Biochemist: The target is a bacterial N-acetyltransferase domain-containing protein.

Target sequence: MSPKTREAAEKGLPNALFTVTLYDKDRLIGMGRVIGDGGTVFQIVDIAVLKSYQGQGYGSLIMEHIMQYIKGVAVESTYVSLIADYPADKLYTKFGFIPTEPDSGGMYIKY

Starting nanobody, numbered sequentially along the chain: QVKLEESGGGLVQAGGSLRLSCAASERTVVNYLMAWFRQAPGAEREFVAVISPLGGFTYYADSVKGRFTISRDNAKVTVYLQMNNLKREDTAVYFCAVQVSRIRLEPAEEYDYWGQGTQVTVSS

Predicted starting complex, target first:
Amino acid sequence: MSPKTREAAEKGLPNALFTVTLYDKDRLIGMGRVIGDGGTVFQIVDIAVLKSYQGQGYGSLIMEHIMQYIKGVAVESTYVSLIADYPADKLYTKFGFIPTEPDSGGMYIKY
Amino acid sequence: QVKLEESGGGLVQAGGSLRLSCAASERTVVNYLMAWFRQAPGAEREFVAVISPLGGFTYYADSVKGRFTISRDNAKVTVYLQMNNLKREDTAVYFCAVQVSRIRLEPAEEYDYWGQGTQVTVSS
């Protein structure tokens, strides 16, 4: 997960459609967010589990919550996307996500 | 509000098995973590097991791992606890619970809805 400045986080986090946070006691160990317009396009962002907690199913736990939220709000023609950092693409394939290649690819600019 | 109703408790001999059920009043519960806790007389509520909304993630207290299995049937909006090789120390009131907000698996205070409980008594 890419680090975010305080300014970007303060602007962006209140506007998420859905946020999942996972704690071990008081320590935040995982998260995921859904952004979008609430109907036509959703993007799953900030899926992360702390390195020492990886490999224990927590990514799937987070994704299950996200997918149940989306199932509750999605309608015909709703499009849900994400950018998968390898090797996390196998996690997302389990939930039905399909690579966009060769028809399209991901593109980015970082400020 | 969400109502949770446990059933399946009773008296069982040590080494025996018992299956608890917890039915939820609202279909929305299929979207949330469901857990079992237990409370022996004079003790605090103790985490037993938790299951994710789709059942792909489960997590158990060390004291029950390998003997208890949590599962759910979202068509029936029901969570189960299969308890095998029961011991006297498993005697307690068992509660099901639902967590709707942030995920903190073990602390009882992080669970939002609770059933009334069902008694499990293991005789020697």
């Amino acid at each position: 997960m890419s680090p975010k400045t305080r300014e970007a986080a303060e602007k962006g986090l209140p506007n998420a459609l859905f946020t999942v946070t996972l704690y071990d006691k008081d320590r935040l160990i995982g998260m995921g967010r859904v952004i979008g317009d609430g109907g036509t396009v959703f993007q799953i962002v900030d899926i992360a589990v702390l390195k020492s907690y990886q490999g224990q199913g927590y990514g799937s736990l987070i994704m299950e919550h996200i997918m149940q939220y989306i199932k509750g709000v999605a309608v015909e023609s709703t499009y849900v996307s994400l950018i998968a950092d390898y090797p996390a693409d196998k996690l997302y394939t389990k939930f039905g996500f399909i690579p966009t290649e060769p028809d399209s690819g991901g593109m980015y600019i970082k400020y | 509000q969400v109502k949770l109703e446990e059933s399946g408790g009773g008296l069982v001999q040590a080494g025996g098995s018992l299956r608890l059920s917890c039915a939820a009043s609202e279909r929305t519960v299929v979207n949330y973590l469901m857990a079992w806790f237990r409370q022996a007389p004079g003790a605090e509520r103790e985490f037993v097991a938790v299951i994710s909304p789709l059942g792909g993630f489960t997590y158990y207290a060390d004291s029950v791992k390998g003997r208890f299995t949590i599962s759910r049937d979202n068509a029936k909006v029901t969570v189960y606890l299969q308890m095998n090789n029961l011991k006297r120390e498993d005697t307690a009131v068992y509660f099901c619970a639902v967590q709707v907000s942030r995920i903190r698996l073990e602390p009882a205070e992080e669970y939002d809805y609770w059933g009334q409980g069902t008694q499990v008594t293991v005789s020697s």

Structural biologist: Every structure and outcome here is computed, not measured in an experiment.

Biochemist: What happens with glycine in place of Ser52, in the binder's CDR2?

Structural biologist: It is favored by the calculation and becomes the incumbent. Serine's hydrogen bond to target Glu64 goes, and glycine only grazes that residue and Leu61. Binder Val30 also loses a backbone hydrogen bond. However, binder Pro53 now rests against target Glu64 and Gln68, and binder Leu54 reaches target Phe95. Removing the side chain may let the loop settle against the helix.

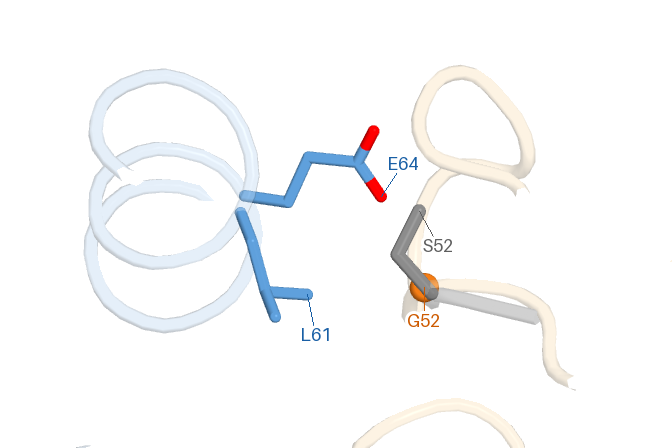
Glycine (orange) in place of Ser52 (gray), with target Leu61 and Glu64 in blue. Throughout, dashed lines are the polar contacts of just the one model drawn; some don't hold up in repeat predictions, and the text doesn't count them.

Biochemist: And tyrosine in place of Asn31 in CDR1, with leucine in place of Arg102 and methionine in place of Ile103 in CDR3?

Structural biologist: That variant is strongly disfavored. The binder shifts, and position 31 trades its hydrogen bond to target Gln68 for contact with Pro14. Ile103 pairs backbone to backbone with the target's strand at Thr21 and Tyr23, whereas methionine pairs with Leu28. Position 102 goes from packing against target Tyr23 to a backbone hydrogen bond with it. The altered pairing may be the cost, but no swap is isolated.

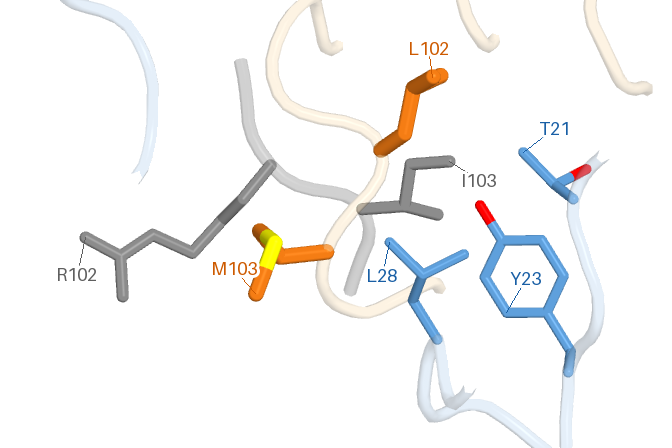
Methionine in place of Ile103 and leucine in place of Arg102, with the old binder overlaid on the new pose near target Thr21, Tyr23 and Leu28.

Biochemist: What about glycine in place of both Ser101 and Glu110, in CDR3?

Structural biologist: The calculation favors the pair, so both carry forward. Neither position holds a steady target contact before or after, and binder Arg104 loses its salt bridge to target Asp26. The contacts don't explain the gain.

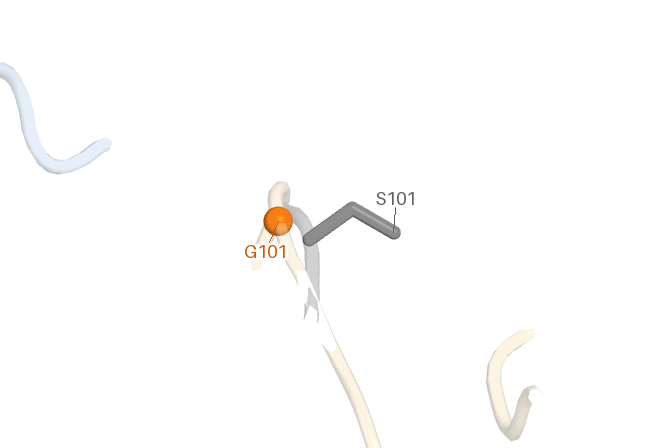
Glycine in place of Ser101, with no target residue near enough to show.

Biochemist: Back in CDR2, how does lysine in place of Gly55 fare?

Structural biologist: It is heavily disfavored by the calculation. Yet the backbone hydrogen bond to target Glu64 survives, binder Arg104 regains its salt bridge, and binder Leu33 meets target His65. The contacts offer no explanation; perhaps this turn needs a backbone shape that glycine adopts most easily.

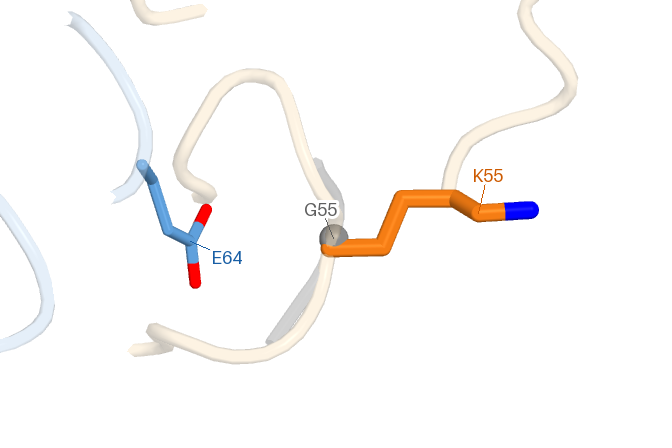
Lysine in place of Gly55, beside target Glu64.

Biochemist: And isoleucine in place of Val100, in CDR3?

Structural biologist: The result is essentially unchanged, and the incumbent stays. Neither side chain engages the target steadily, so the extra carbon seems to have little to offer.

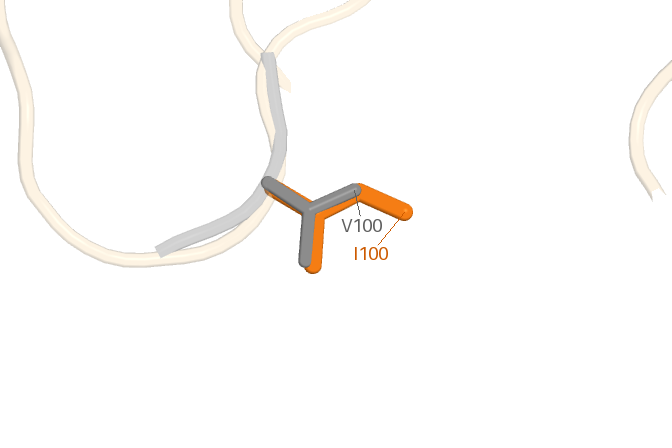
Isoleucine in place of Val100, with no target residue within drawing range.

Biochemist: What does tryptophan in place of Phe57 do in CDR2?

Structural biologist: It comes out about level, so phenylalanine remains. Both rings lie against target Gly57, Tyr58 and Leu61, with a backbone hydrogen bond to Glu64. Tryptophan adds a hydrogen bond to the target's Gly57 backbone, and some packing appears elsewhere, to no net benefit. Phenylalanine may already cover this patch adequately.

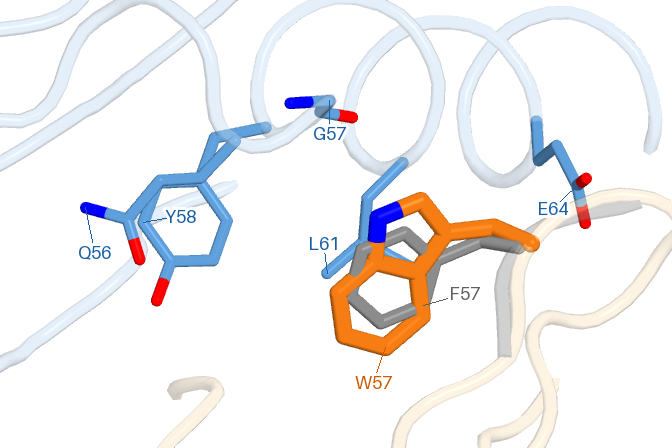
Tryptophan in place of Phe57, near target Gly57, Tyr58, Leu61 and Glu64.

Biochemist: Take threonine in place of Leu33 in CDR1, alanine in place of Arg102 and leucine in place of Ile103.

Structural biologist: This variant is favored by the calculation and takes over as incumbent. Where Leu33 only brushes target His65, threonine hydrogen-bonds to it. Alanine still contacts target Tyr23, suggesting that arginine's length is unnecessary. Leu103 keeps the strand pairing and nestles among target Val20, Leu22, Leu61 and His65, a largely hydrophobic site suited to an aliphatic side chain. Binder Leu105 also gains contact with target Leu22 and Leu61. The credit belongs to the swaps as a group.

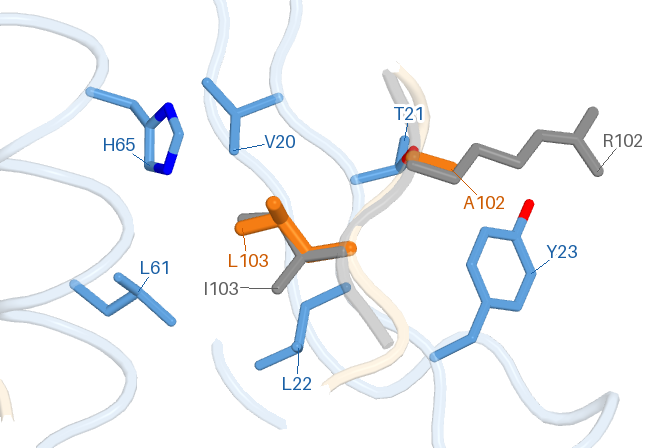
Leucine in place of Ile103 and alanine in place of Arg102, with target Val20 through Tyr23, Leu61 and His65.

Biochemist: How about leucine in place of Thr33, glycine in place of Leu54 and serine in place of Arg104?

Structural biologist: The calculation disfavors that by a wide margin. Position 33 loses its hydrogen bond to target His65. Gly54 keeps the backbone bond to target Glu64 but lacks leucine's packing against Glu64 and Gln68. Serine hardly reaches target Tyr23 and Lys25, where arginine lies against the former and bonds to the latter's backbone. Binder Leu105 loses some packing too. With all three loops giving something up, the cost may be shared.

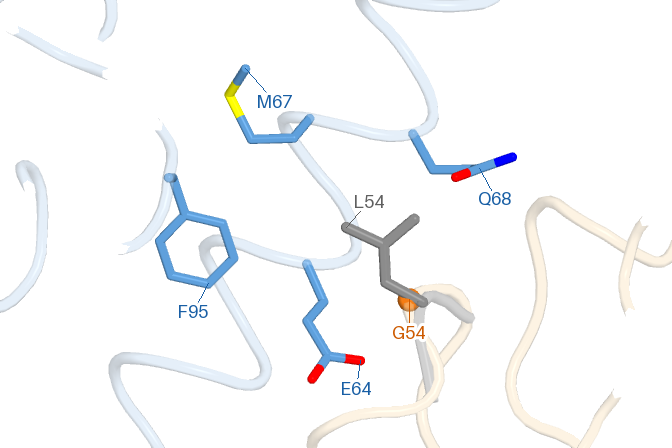
Glycine in place of Leu54, near target Glu64, Met67, Gln68 and Phe95.

Biochemist: And isoleucine in place of Val30, in CDR1, with serine in place of Ala102?

Structural biologist: The calculation has no real preference, and neither swap is kept. Position 30 still just skims target Gln68. Serine retains the contact with target Tyr23 and adds a hydrogen bond to Thr21, without evident reward.

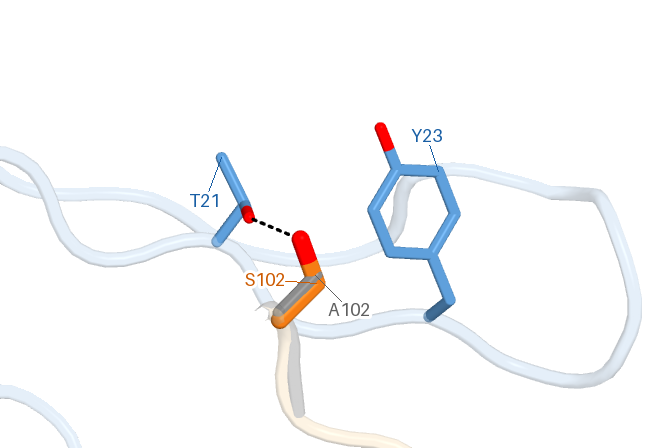
Serine in place of Ala102, beside target Thr21 and Tyr23.

Biochemist: What comes of lysine in place of Phe57 and phenylalanine in place of Leu103?

Structural biologist: They are sharply disfavored. No reliable binding arrangement emerges, so the new contacts are unknown. Lysine would put a charge where a ring covers target Tyr58 and Leu61, and phenylalanine might crowd leucine's site by target Val20 and Leu22. Either could be responsible.

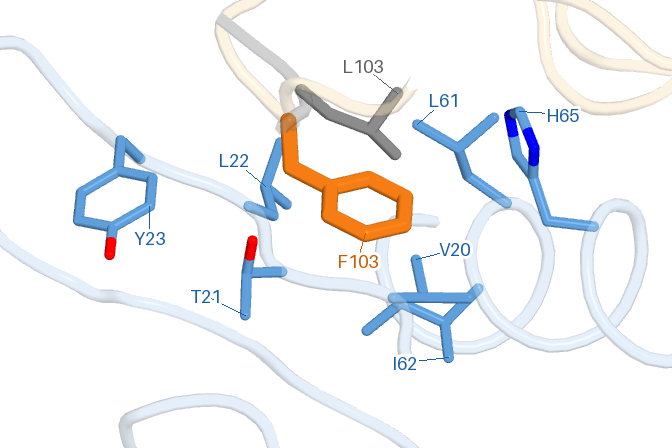
Phenylalanine in place of Leu103, overlaid on the incumbent's pose near target Val20, Leu22, Leu61 and His65.

Biochemist: Suppose CDR2 has arginine in place of Leu54 and tyrosine in place of Gly56.

Structural biologist: That roughly ties with the incumbent, which stays. Both backbone hydrogen bonds to target Glu64 persist. Arginine preserves leucine's packing, reaches target Met67 and hydrogen-bonds to Gln68, while tyrosine lies against target Glu64 and Phe95. Elsewhere, binder Val30 gains a hydrogen bond and Arg104 loses one. Arginine's long aliphatic stem may stand in for leucine.

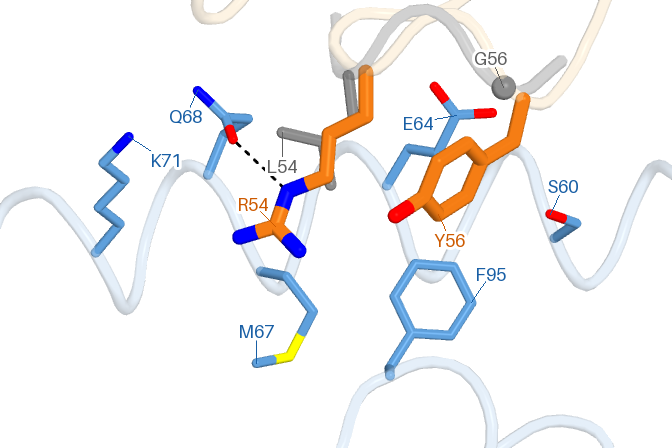
Arginine in place of Leu54 and tyrosine in place of Gly56, with target Glu64, Met67, Gln68 and Phe95.

Biochemist: And aspartate in place of Gly52?

Structural biologist: This swap alone is strongly disfavored by the calculation. Glycine sits close to target Leu61 and Glu64; with aspartate, the binder cannot be placed with confidence. Crowding and repulsion from Glu64 are plausible causes, and limited room would also fit glycine's advantage over serine.

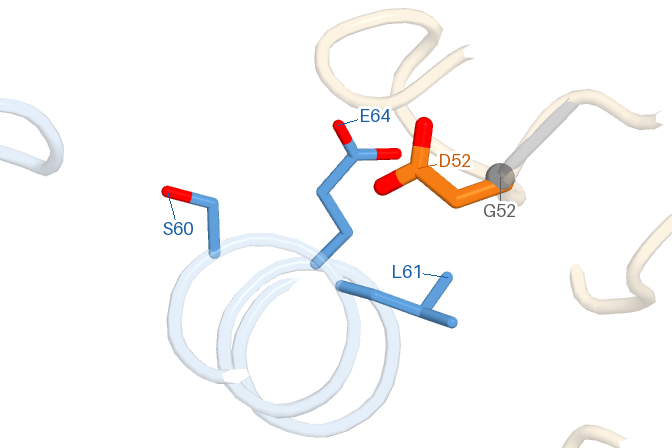
Aspartate in place of Gly52, overlaid on the incumbent's pose beside target Ser60, Leu61 and Glu64.

Biochemist: What about aspartate in place of Pro53, with isoleucine in place of both Leu54 and Phe57?

Structural biologist: The combination is heavily disfavored, and its docking is uncertain. In the incumbent, these residues cover the target from Gly57 along the helix to Gln68. Losing proline's rigidity, adding an acid near target Glu64 or removing the aromatic ring could each hurt.

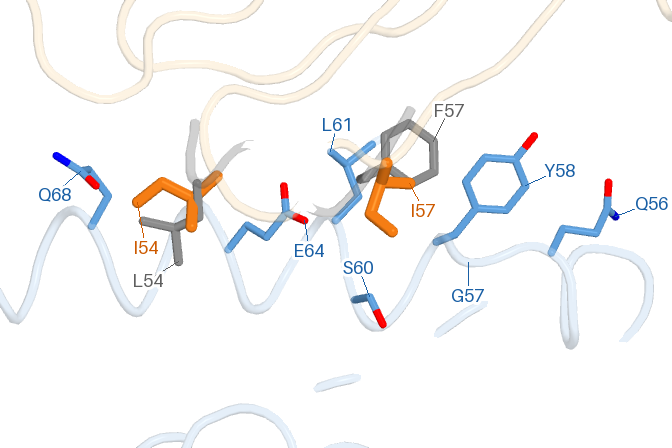
Isoleucine in place of Phe57 and Leu54, near target Tyr58, Leu61, Glu64 and Gln68.

Biochemist: Consider tyrosine in place of Gly55, serine in place of Ala102 and arginine in place of Leu105.

Structural biologist: The calculation strongly disfavors them and yields no trustworthy pose. Arginine brings a charge where leucine meets the target's hydrophobic Leu22, Tyr58 and Leu61, and position 55 again loses its glycine. Both are likelier culprits than Ser102, which is tolerated in an earlier variant.

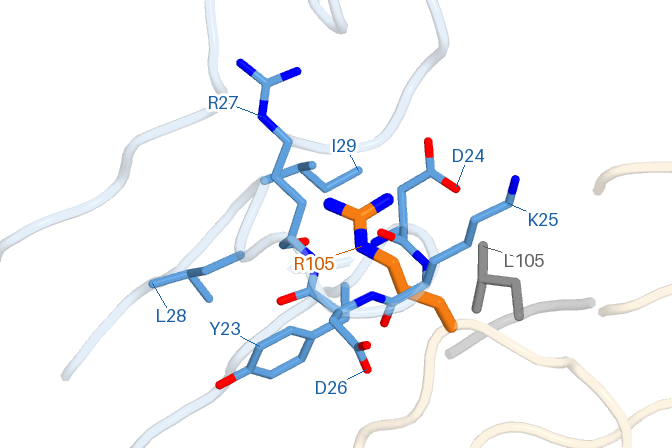
Arginine in place of Leu105, overlaid on the incumbent's pose with target Tyr23 through Ile29.

Biochemist: And methionine in place of Phe57, threonine in place of Leu103 and asparagine in place of Arg104?

Structural biologist: These are greatly disfavored too, with no dependable geometry to inspect. The ring against target Tyr58 is gone, a smaller polar residue replaces the leucine beside target Val20 and Leu22, and asparagine lacks arginine's reach toward target Lys25. Lost packing is a reasonable guess.

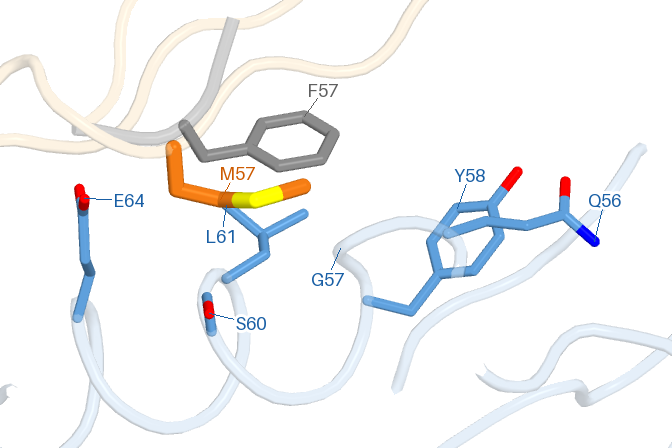
Methionine in place of Phe57, near target Gly57, Tyr58, Leu61 and Glu64.

Biochemist: How do tryptophan in place of Tyr32, in CDR1, and aspartate in place of Ala102 compare?

Structural biologist: They make little difference and are not adopted. Either aromatic only grazes target His65. Aspartate, like serine, hydrogen-bonds to target Thr21 while keeping contact with Tyr23, so position 102 appears to accept various small side chains.

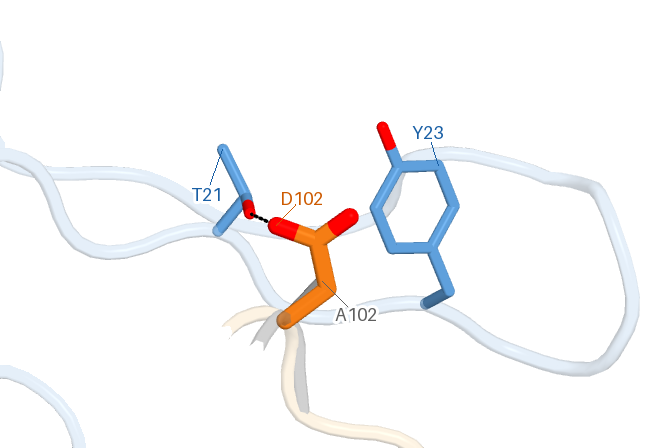
Aspartate in place of Ala102, beside target Thr21 and Tyr23.

Biochemist: And serine in place of Val30?

Structural biologist: It is neither favored nor disfavored, so valine stays. A glancing contact with target Gln68 becomes a backbone hydrogen bond, which apparently matters little.

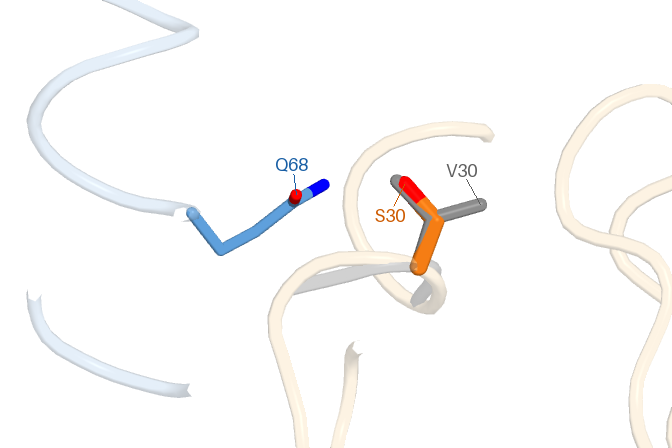
Serine in place of Val30, next to target Gln68.

Biochemist: What follows from tyrosine in place of Leu54 and glycine in place of Leu103?

Structural biologist: That variant is strongly disfavored by the calculation. Tyrosine trades packing against target Gln68 for Met67, Lys71 and Phe95. Glycine gives up both leucine's hydrophobic packing and its strand pairing, and binder Phe57 slips from target Tyr58 and Leu61 toward Ser60 and Glu64. Emptying position 103 looks the likelier cause, though the swaps are not separated.

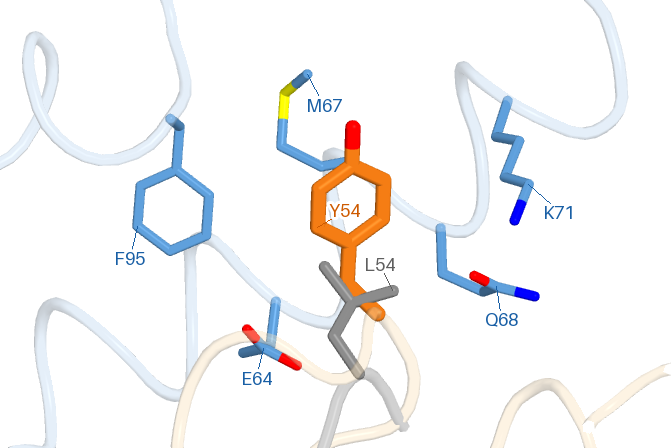
Tyrosine in place of Leu54, among target Glu64, Met67, Gln68, Lys71 and Phe95.

Biochemist: And valine in place of Leu54, asparagine in place of Gly55 and phenylalanine in place of Arg104?

Structural biologist: The calculation disfavors them heavily and leaves the binder's placement unresolved. Valine shortens the side chain against target Glu64 and Gln68, asparagine may strain the turn, and a phenyl ring cannot make arginine's hydrogen bond to the target's Lys25 backbone. Their separate effects are unknown.

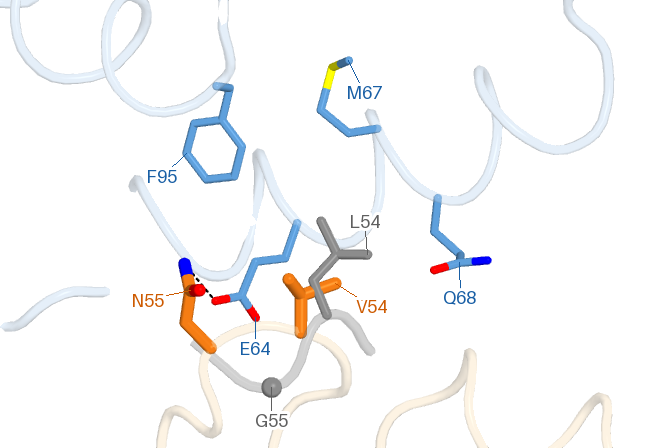
Valine in place of Leu54 and asparagine in place of Gly55, near target Glu64, Met67, Gln68 and Phe95.

Biochemist: Which design comes out best overall?

Structural biologist: The incumbent with threonine in place of Leu33, glycine in place of Ser52, Ser101 and Glu110, alanine in place of Arg102 and leucine in place of Ile103. It is strongly favored over the start, and its interface is predicted with confidence.

Final sequence: QVKLEESGGGLVQAGGSLRLSCAASERTVVNYTMAWFRQAPGAEREFVAVIGPLGGFTYYADSVKGRFTISRDNAKVTVYLQMNNLKREDTAVYFCAVQVGALRLEPAEGYDYWGQGTQVTVSS

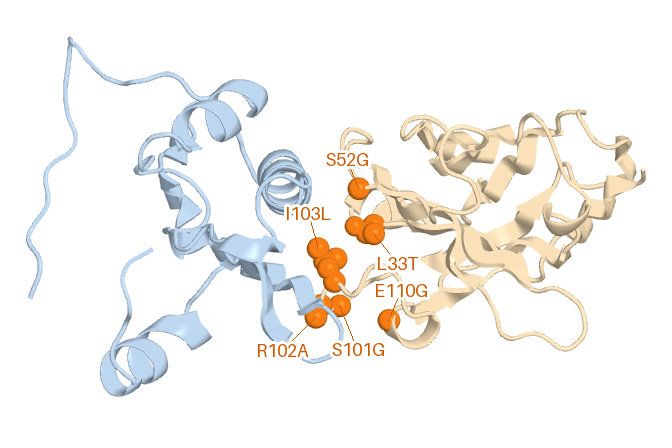
The whole final complex, with the target pale blue, the binder pale orange and side chains that differ from the start as orange spheres.

Biochemist: So what does this target want from a binder?

Structural biologist: The predictions favor a CDR3 that pairs with the target's strand at Thr21 and Tyr23 while an aliphatic residue at binder position 103, leucine or isoleucine, fills the site between strand and helix. Around it, the preferred binder has a small residue at 102, Arg104 lying against target Tyr23, and Leu105 extending the hydrophobic contact.

In CDR2, they favor backbone hydrogen bonds from positions 54 through 57 to target Glu64, with glycine at 52 and 55, Pro53, a side chain long enough to pack at 54, and an aromatic at 57. In CDR1, Asn31 and Thr33 supply polar partners for target Gln68 and His65.

They argue against aspartate at binder position 52 and lysine at 55. Less certainly, because those swaps come in groups, they discourage losing the ring at 57, putting a charge at 105, or straying from leucine or isoleucine at 103. Extra hydrogen bonds at binder positions 30, 57 and 102 bring no clear predicted gain.